Replacements in a nanobody against an archaeal DUF192 protein

The target, a DUF192 domain-containing protein from Candidatus Pacearchaeota (possibly one domain of it): MVVINHKGKKINIPAKKVSFFSTGLIFRTKNTKNLWFRNLPKGNFSLTSLFVFFPFLVLWLDEKNNVIDTRIAGPFKLSIKTKRIFSSIIEIPLNKRNIKIINFFVGKGNI

The starting binder, a nanobody of 121 residues: QVQLVESGGRLVQTGGSLRLSCAASGDVDSILAVGWFRQAPGKEREFVAAILWRSGSTYYADSVAGRFTISRDNAKNTVALQMNSLKPEDTAIYYCAAVVVNLDTFRYAYWGQGTQVTVSS

Structure prediction before any mutation:
Amino acid sequence: MVVINHKGKKINIPAKKVSFFSTGLIFRTKNTKNLWFRNLPKGNFSLTSLFVFFPFLVLWLDEKNNVIDTRIAGPFKLSIKTKRIFSSIIEIPLNKRNIKIINFFVGKGNI
Amino acid sequence: QVQLVESGGRLVQTGGSLRLSCAASGDVDSILAVGWFRQAPGKEREFVAAILWRSGSTYYADSVAGRFTISRDNAKNTVALQMNSLKPEDTAIYYCAAVVVNLDTFRYAYWGQGTQVTVSS
């Protein structure tokens, strides 16, 4: 569980803590756990979804767990970036288990 | 930075075998995974096979499972794709691809320029 802040609301996200060097979502199925990459070097570095086979929601967080950017990422993207400075990331597979979370961040059932 | 150079693509007959090689250079200690994609004329690139750099775990598309084998050779910086029982539908440009992780870029991806494989009947 990680408690995050978005638009003045506190939200609990079930997520597995993973290290900077984790393989992440690479070669997982879309039913895998949500991943929290915490304690990243502070910056605006890129992600990639190469070798990830399903779409997922990216939440970029600051050091106080405020959501500072969000994006739906497709599979096989070379680069996924924010212009904002962030300290951690949550990756949330687009699946039925995560429907309430996805709807909260992308609105009224938008994809 | 990581550079990827594919080699070994050529014309072979149906039922034949071919070995592709992908040489990685530069910051090879940052490599997380290396794999192969292919693109036939008029089609989208599709995943073929990949290997996790440290564990050696391998993954294959269903269309090539049992016929193709991906391996990392003793040089540590080269990935091979052994292709057996080749079919005309395996005809494509084969691309090597890598994902790296490091403190400067976090996660970044590279493609090679591709090598042509043609399987004739």

The site is a largely hydrophobic surface made mostly of target loops, including Phe20 to Phe27 and Phe45 to Phe53, with target Phe37 and Ile89 contributed by strands. The binder meets it with its three CDR loops and part of its framework. Residues are numbered sequentially along each chain, not by an antibody scheme. Every structure and binding outcome here comes from computation, not measurement. Each trial alters the current lead, the best design so far, and is judged against it.

Is Y59N + V101A likely to harm binding? No, it is likely beneficial. In CDR2, binder Tyr59 lies against target Phe27, while the smaller Asn59 meets both Phe27 and Phe53. In CDR3, Ala101 only grazes target Phe20 and Phe21, where valine rested firmly, and binder Leu103 gains target Pro41. Smaller side chains may let the loops settle closer, though neither replacement can be credited alone. This variant becomes the current lead.

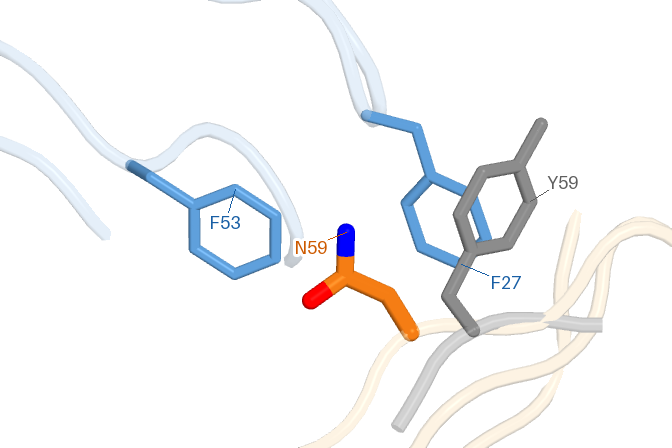
Y59N beside target Phe27 and Phe53, with the old side chain gray, the new one orange and target residues blue. Here and below, any dashes link polar atoms that lie close in one sampled model; only those that persist from model to model count as bonds in the text.

Is binding preserved in the L52Y + R107K variant? No, predicted binding is greatly reduced. In the lead, CDR2's Leu52 rests on target Phe27, and CDR3's Arg107 hydrogen-bonds to the backbone of target Phe20 and Ser22 while lying against target Phe37 and Leu47. Lysine keeps the charge without arginine's flat array of donors, and tyrosine adds bulk. No reliable pose emerges, so either could be responsible.

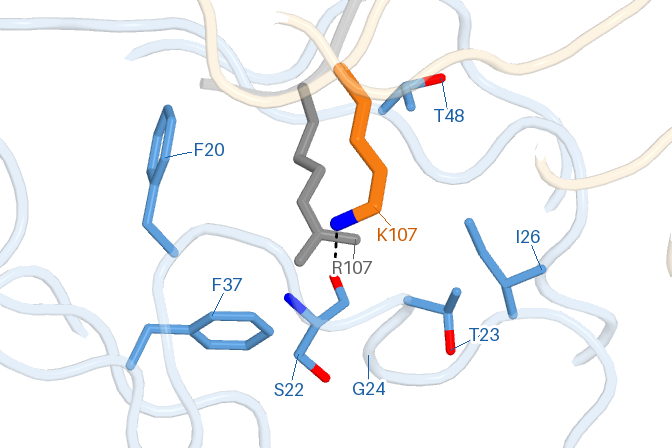
R107K near target Phe20, Ser22 and Phe37.

Is there any binding benefit from L52F + S57G? None, the pair is a predicted liability. Binder Phe52 adds target Thr23 and Ile26 to leucine's contact with Phe27, and position 57 only brushes that ring as either serine or glycine. The contacts do not explain the loss, though glycine may loosen CDR2.

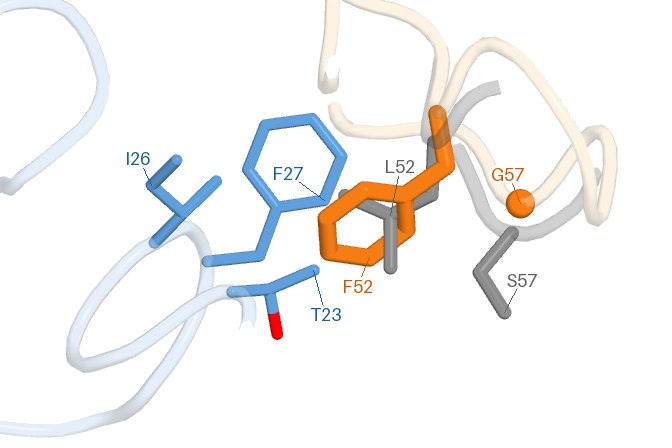
L52F + S57G with target Thr23, Ile26 and Phe27.

Does R107M + Y108F make this a weaker binder? Yes, much weaker in the prediction. Methionine cannot donate arginine's hydrogen bonds, and it merely skims target Ser22, Ser46, Leu47 and Thr48. Binder Phe108 stays as peripheral as the tyrosine was, so the lost polar anchor is the likelier cause.

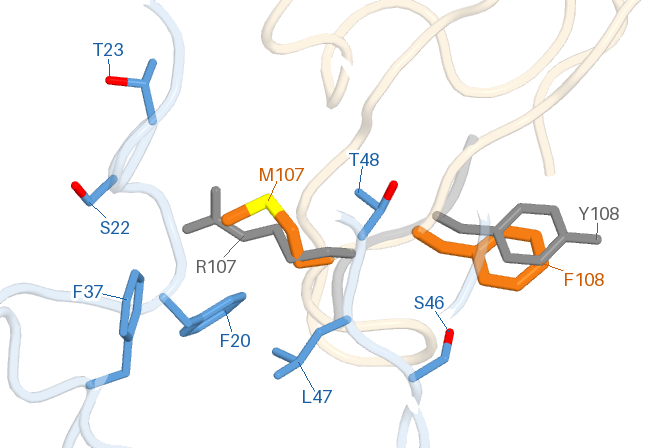
R107M + Y108F near target Phe20, Ser22, Ser46 and Thr48.

Is G35N + F106L likely to be harmful? Yes, likely very harmful. In the lead, CDR3's Phe106 nestles among target Phe20, Phe37, Leu40, Phe45, Leu47 and Ile89, and CDR1's Gly35 sits at the edge of target Phe51. Leucine may underfill the pocket and asparagine may crowd its neighbors, but there is no dependable pose to check.

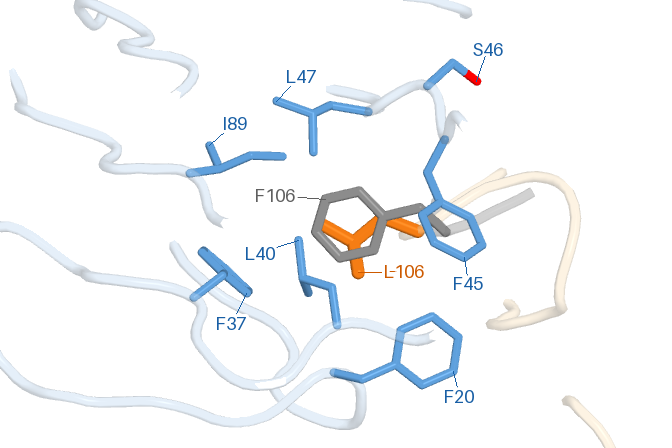
F106L among target Phe20, Phe37, Leu40, Phe45, Leu47 and Ile89.

Does binding survive D104I + R107Y? It is predicted to fall steeply. Binder position 104 hardly reaches target Phe45 before or after. Tyr107 keeps the hydrogen bonds to target Phe20 and Ser22, but gives up the contact with target Leu47 and the backbone pairing with Ser46. Those retained bonds are not enough here, perhaps because the rigid ring shifts CDR3.

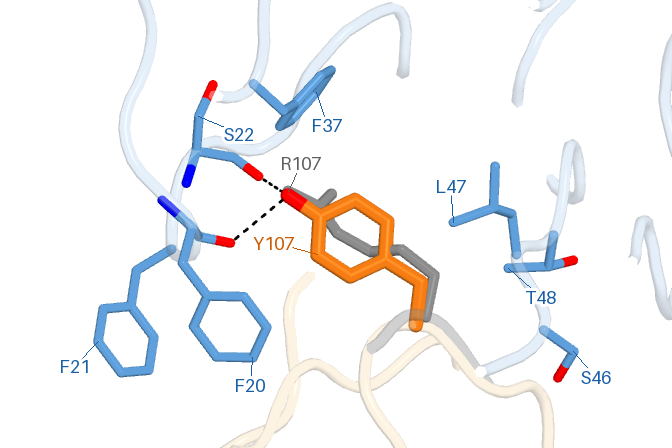
R107Y with target Phe20, Ser22, Phe37 and Ser46.

Does N59V + F106Q bring any benefit? No, it carries a predicted cost. Binder Val59 meets target Phe27 and Phe53 just as asparagine did. Gln106 hydrogen-bonds to the backbone of target Phe45 but lets go of the rest of the pocket, and binder Arg107 loses its pairing with target Ser46. A polar bond seems a poor trade for a buried ring.

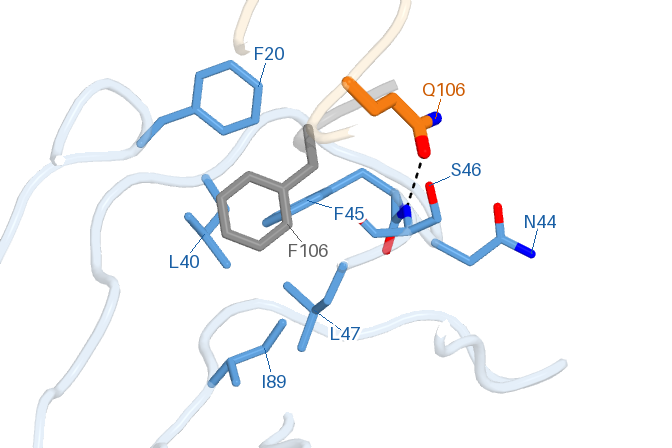
F106Q with target Phe20, Leu40, Phe45 and Leu47.

Does A97G + N102G weaken the binder? Yes, it is modelled as weaker. Both CDR3 positions make only glancing contact before and after, 97 with target Leu50 and Phe51, and 102 with target Phe20. Binder Leu103 slips off target Pro41. Two glycines may make the loop costlier to hold in its bound shape.

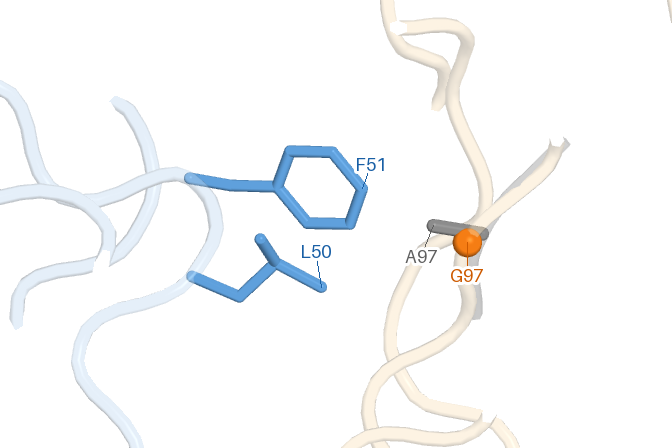
A97G beside target Leu50 and Phe51.

Is N102R + R107S likely to hurt binding? Yes, probably severely. Binder Arg102 forms a new salt bridge with target Glu91. Ser107, however, appears too short to reach the backbone of target Phe20 and Ser22, and binder Phe106 loses target Ile89. The salt bridge does not compensate.

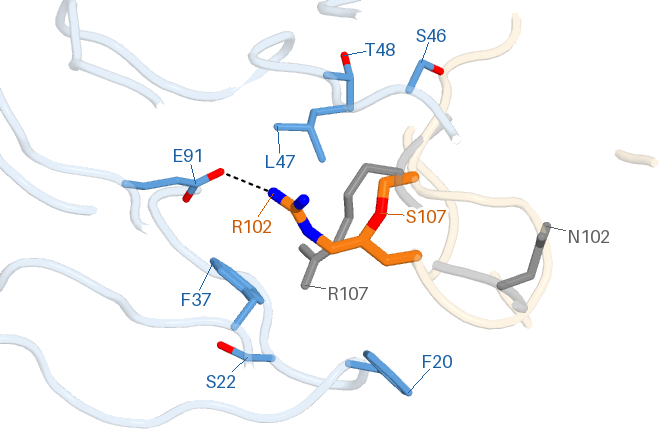
R107S + N102R with target Phe20, Ser22 and Glu91.

Is binding preserved with G35N + R107Q? No, the computed loss is large. Glutamine can donate hydrogen bonds as binder Arg107 does, while Asn35 puts a side chain where there was none, near target Phe51. With no trustworthy pose, their effects cannot be separated.

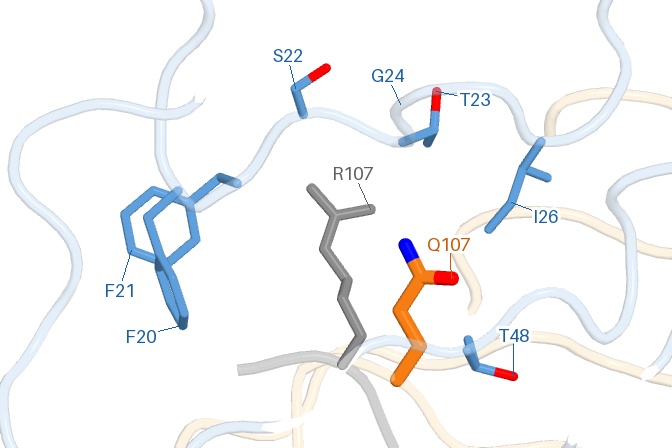
R107Q near target Phe20, Ser22 and Thr23.

Is anything gained from N102Q + R107S? No, this is a serious predicted liability. Binder Gln102, like asparagine, only brushes target Phe20. Ser107 bonds through its backbone to target Ser46 but loses arginine's bonds to Phe20 and Ser22, and binder Phe106 withdraws from target Phe20, Phe37 and Leu40. This suggests that position 107 helps seat its neighbor.

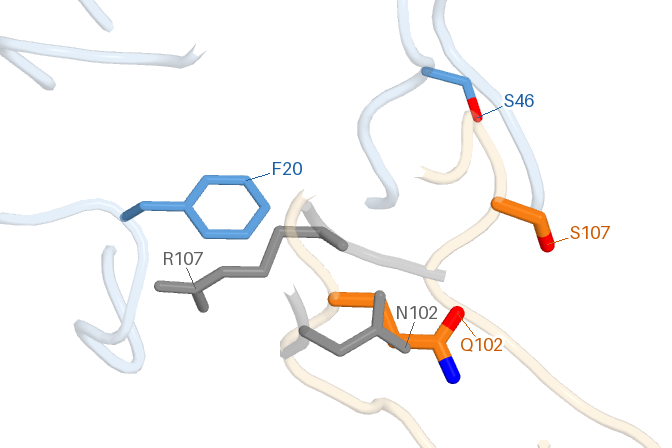
R107S + N102Q near target Phe20 and Ser46, with the old binder laid onto the new pose.

Does T58V + R107Y make a weaker binder? Yes, far weaker by prediction. Valine removes a hydroxyl from CDR2's Thr58, which scarcely meets target Phe27. No credible pose is found, but tyrosine at binder position 107 has now fared badly with two different partners, making it the main suspect.

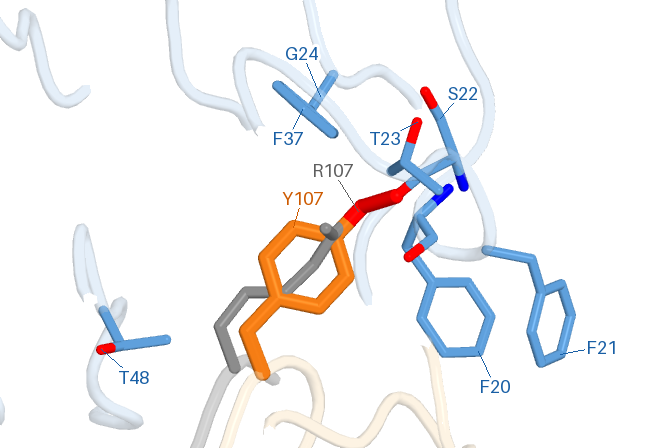
R107Y near target Phe20, Ser22 and Phe37.

Is R107Q + Y108K likely to be harmful? No, it is expected to help. Binder Gln107 keeps the hydrogen bonds to target Phe20 and Ser22, though not arginine's packing. Lys108 has no lasting target contact, where tyrosine skimmed target Ser46 and Thr48. Binder Ala101 gains target Phe21 and Ala109 gains target Thr48, while Leu103 leaves target Pro41. A flexible, neutral donor apparently can serve at 107, which casts suspicion on G35N in the earlier glutamine trial. Both replacements enter the current lead.

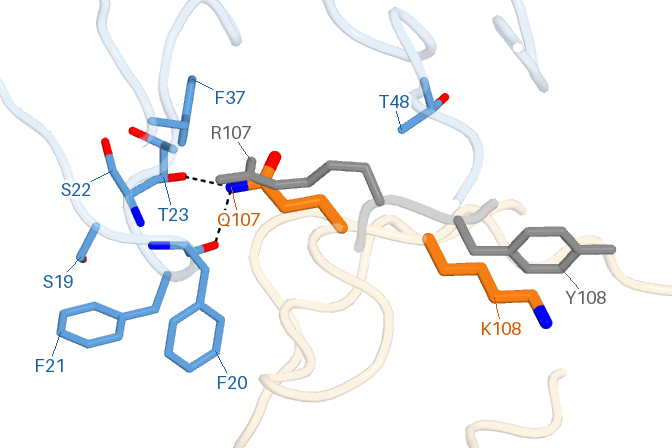
R107Q + Y108K with target Phe20, Phe21, Ser22 and Thr48.

Does binding hold up in A50W + A98L? No, it is predicted to drop sharply. In the lead, CDR2's Ala50 fits against target Phe27 and Phe51, and CDR3's Ala98 lies at the margin of target Leu50 and Phe51. Larger side chains may simply not fit, although no reliable pose confirms a clash.

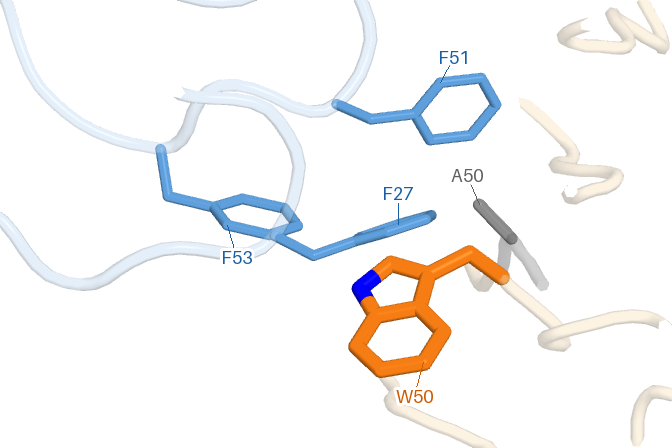
A50W beside target Phe27, Phe51 and Phe53.

Is there a benefit from N59I + A101L? None, and the predicted penalty is heavy. Binder Ile59 still meets target Phe27 and Phe53, and Leu101 still meets target Phe20 and Phe21. Elsewhere, binder Gln107 loses its bond to target Phe20, Ala109 loses target Thr48, and Phe106 trades target Ile89 for Phe45. Added bulk at 101 may push CDR3 out of position.

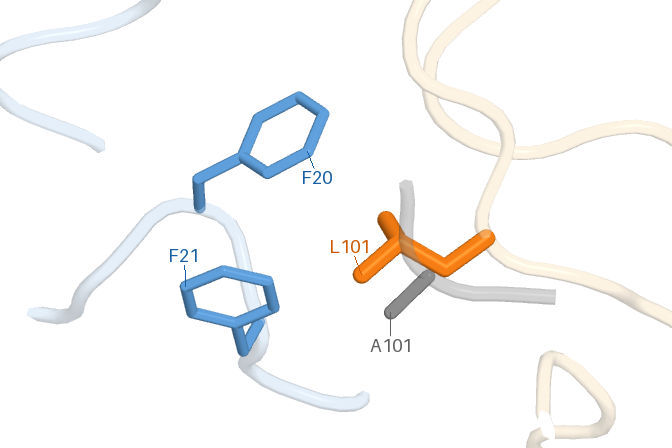
A101L against target Phe20 and Phe21.

Does N102K + L103F weaken binding? No, the predicted binding is stronger. Binder Leu103 rests on target Phe20, whereas Phe103 spans Phe20, Leu40 and Pro41. Lys102 remains as marginal as asparagine. Binder Phe106 gains target Phe45, although Leu32 and Val99 release target Thr23 and Ile26, respectively. Wider hydrophobic coverage by the ring is a plausible cause, but it is not tested alone. The pair joins the current lead.

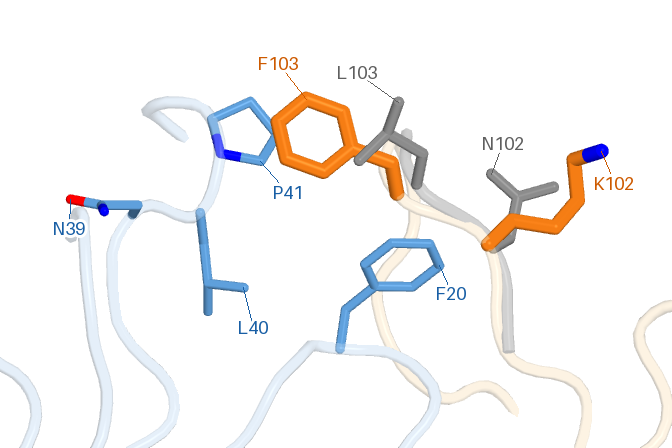
L103F + N102K with target Phe20, Leu40 and Pro41.

Is A101P + F106Y likely to damage binding? Yes, likely a great deal. Binder Tyr106 is out of the pocket, just brushing target Ser46, while Pro101 loosens from target Phe20 and Phe21. Gln107 loses its bonds to the target backbone. The hydroxyl may be hard to bury, or proline may distort CDR3.

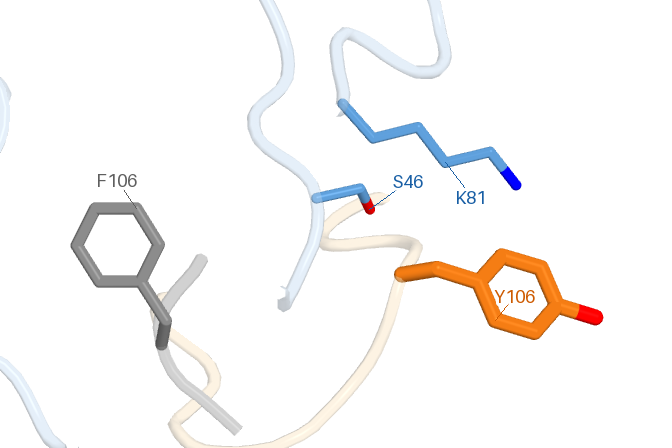
F106Y near target Ser46 and Lys81, with the old binder laid onto the new pose.

Is binding preserved in T105N + Q107M? No, it is much reduced in the model. Binder Asn105 loses threonine's light touch on target Phe45 and Ser46. Met107 lies against target Leu47 and pairs its backbone with Thr48, but forfeits the bonds to Phe20 and Ser22. Again, methionine seems unable to replace a donor.

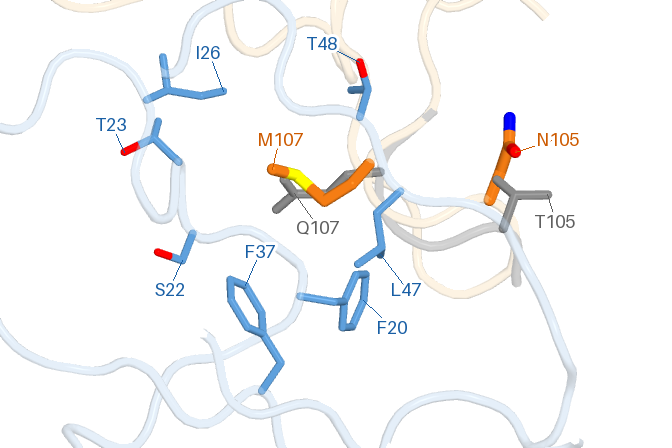
Q107M + T105N with target Phe20, Ser22, Leu47 and Thr48.

Does G35E + L52I offer any benefit? No, it is a major predicted liability. Isoleucine reshapes the binder side chain that rests on target Phe27, and glutamate brings bulk and charge near target Phe51. No dependable pose results, as with every replacement of binder Gly35, although none is tested alone.

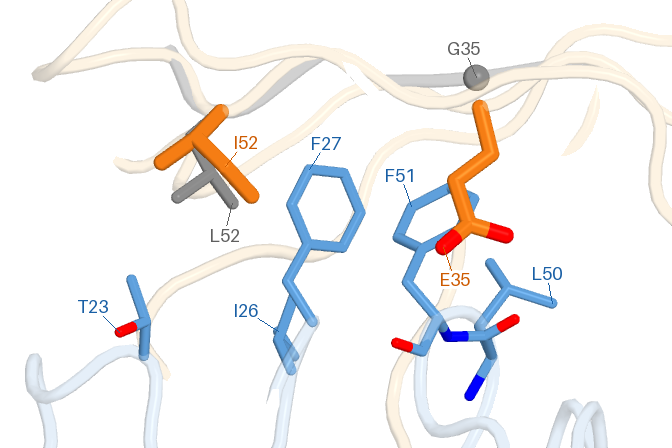
L52I + G35E near target Phe27, Leu50 and Phe51, with the variant laid onto the earlier design's pose.

The best design carries Y59N + V101A + N102K + L103F + R107Q + Y108K. It is predicted to bind far better than the start, with a confidently modelled interface.

Its sequence: QVQLVESGGRLVQTGGSLRLSCAASGDVDSILAVGWFRQAPGKEREFVAAILWRSGSTNYADSVAGRFTISRDNAKNTVALQMNSLKPEDTAIYYCAAVVAKFDTFQKAYWGQGTQVTVSS

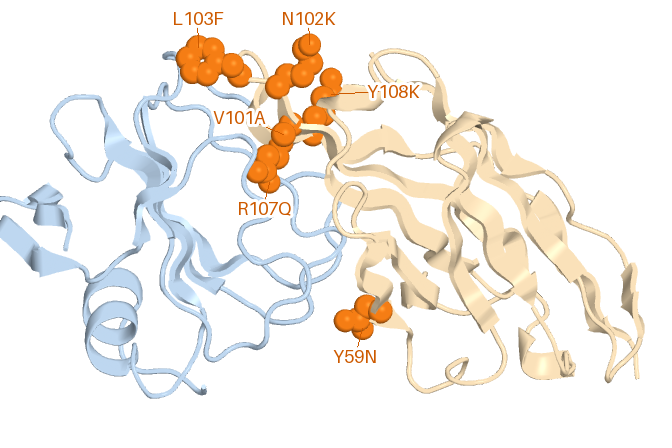
The final complex, with the target pale blue, the binder pale orange and side chains that differ from the start as orange spheres.

The predictions favor a hydrophobic interface with a polar anchor in CDR3. They favor phenylalanine at binder position 106, in the pocket around target Phe37, Leu47 and Ile89, and another at 103, over target Phe20, Leu40 and Pro41. Position 107 does best with a long, flexible donor to the backbone of target Phe20 and Ser22, either glutamine or arginine. Binder Phe37, Phe47 and Val99, never varied, together cover target Leu50, Phe51 and Phe53, while Leu52 and Asn59 meet target Phe27. Small residues are favored at binder positions 35, 50 and 101, and lysine is accommodated at the peripheral 102 and 108.

Since replacements always come in pairs, the cautions are inferences. The predictions disfavor bulk at those small positions, extra glycines in the loops, substitutes for binder Leu52 or Phe106, and short, nonpolar or aromatic side chains at 107.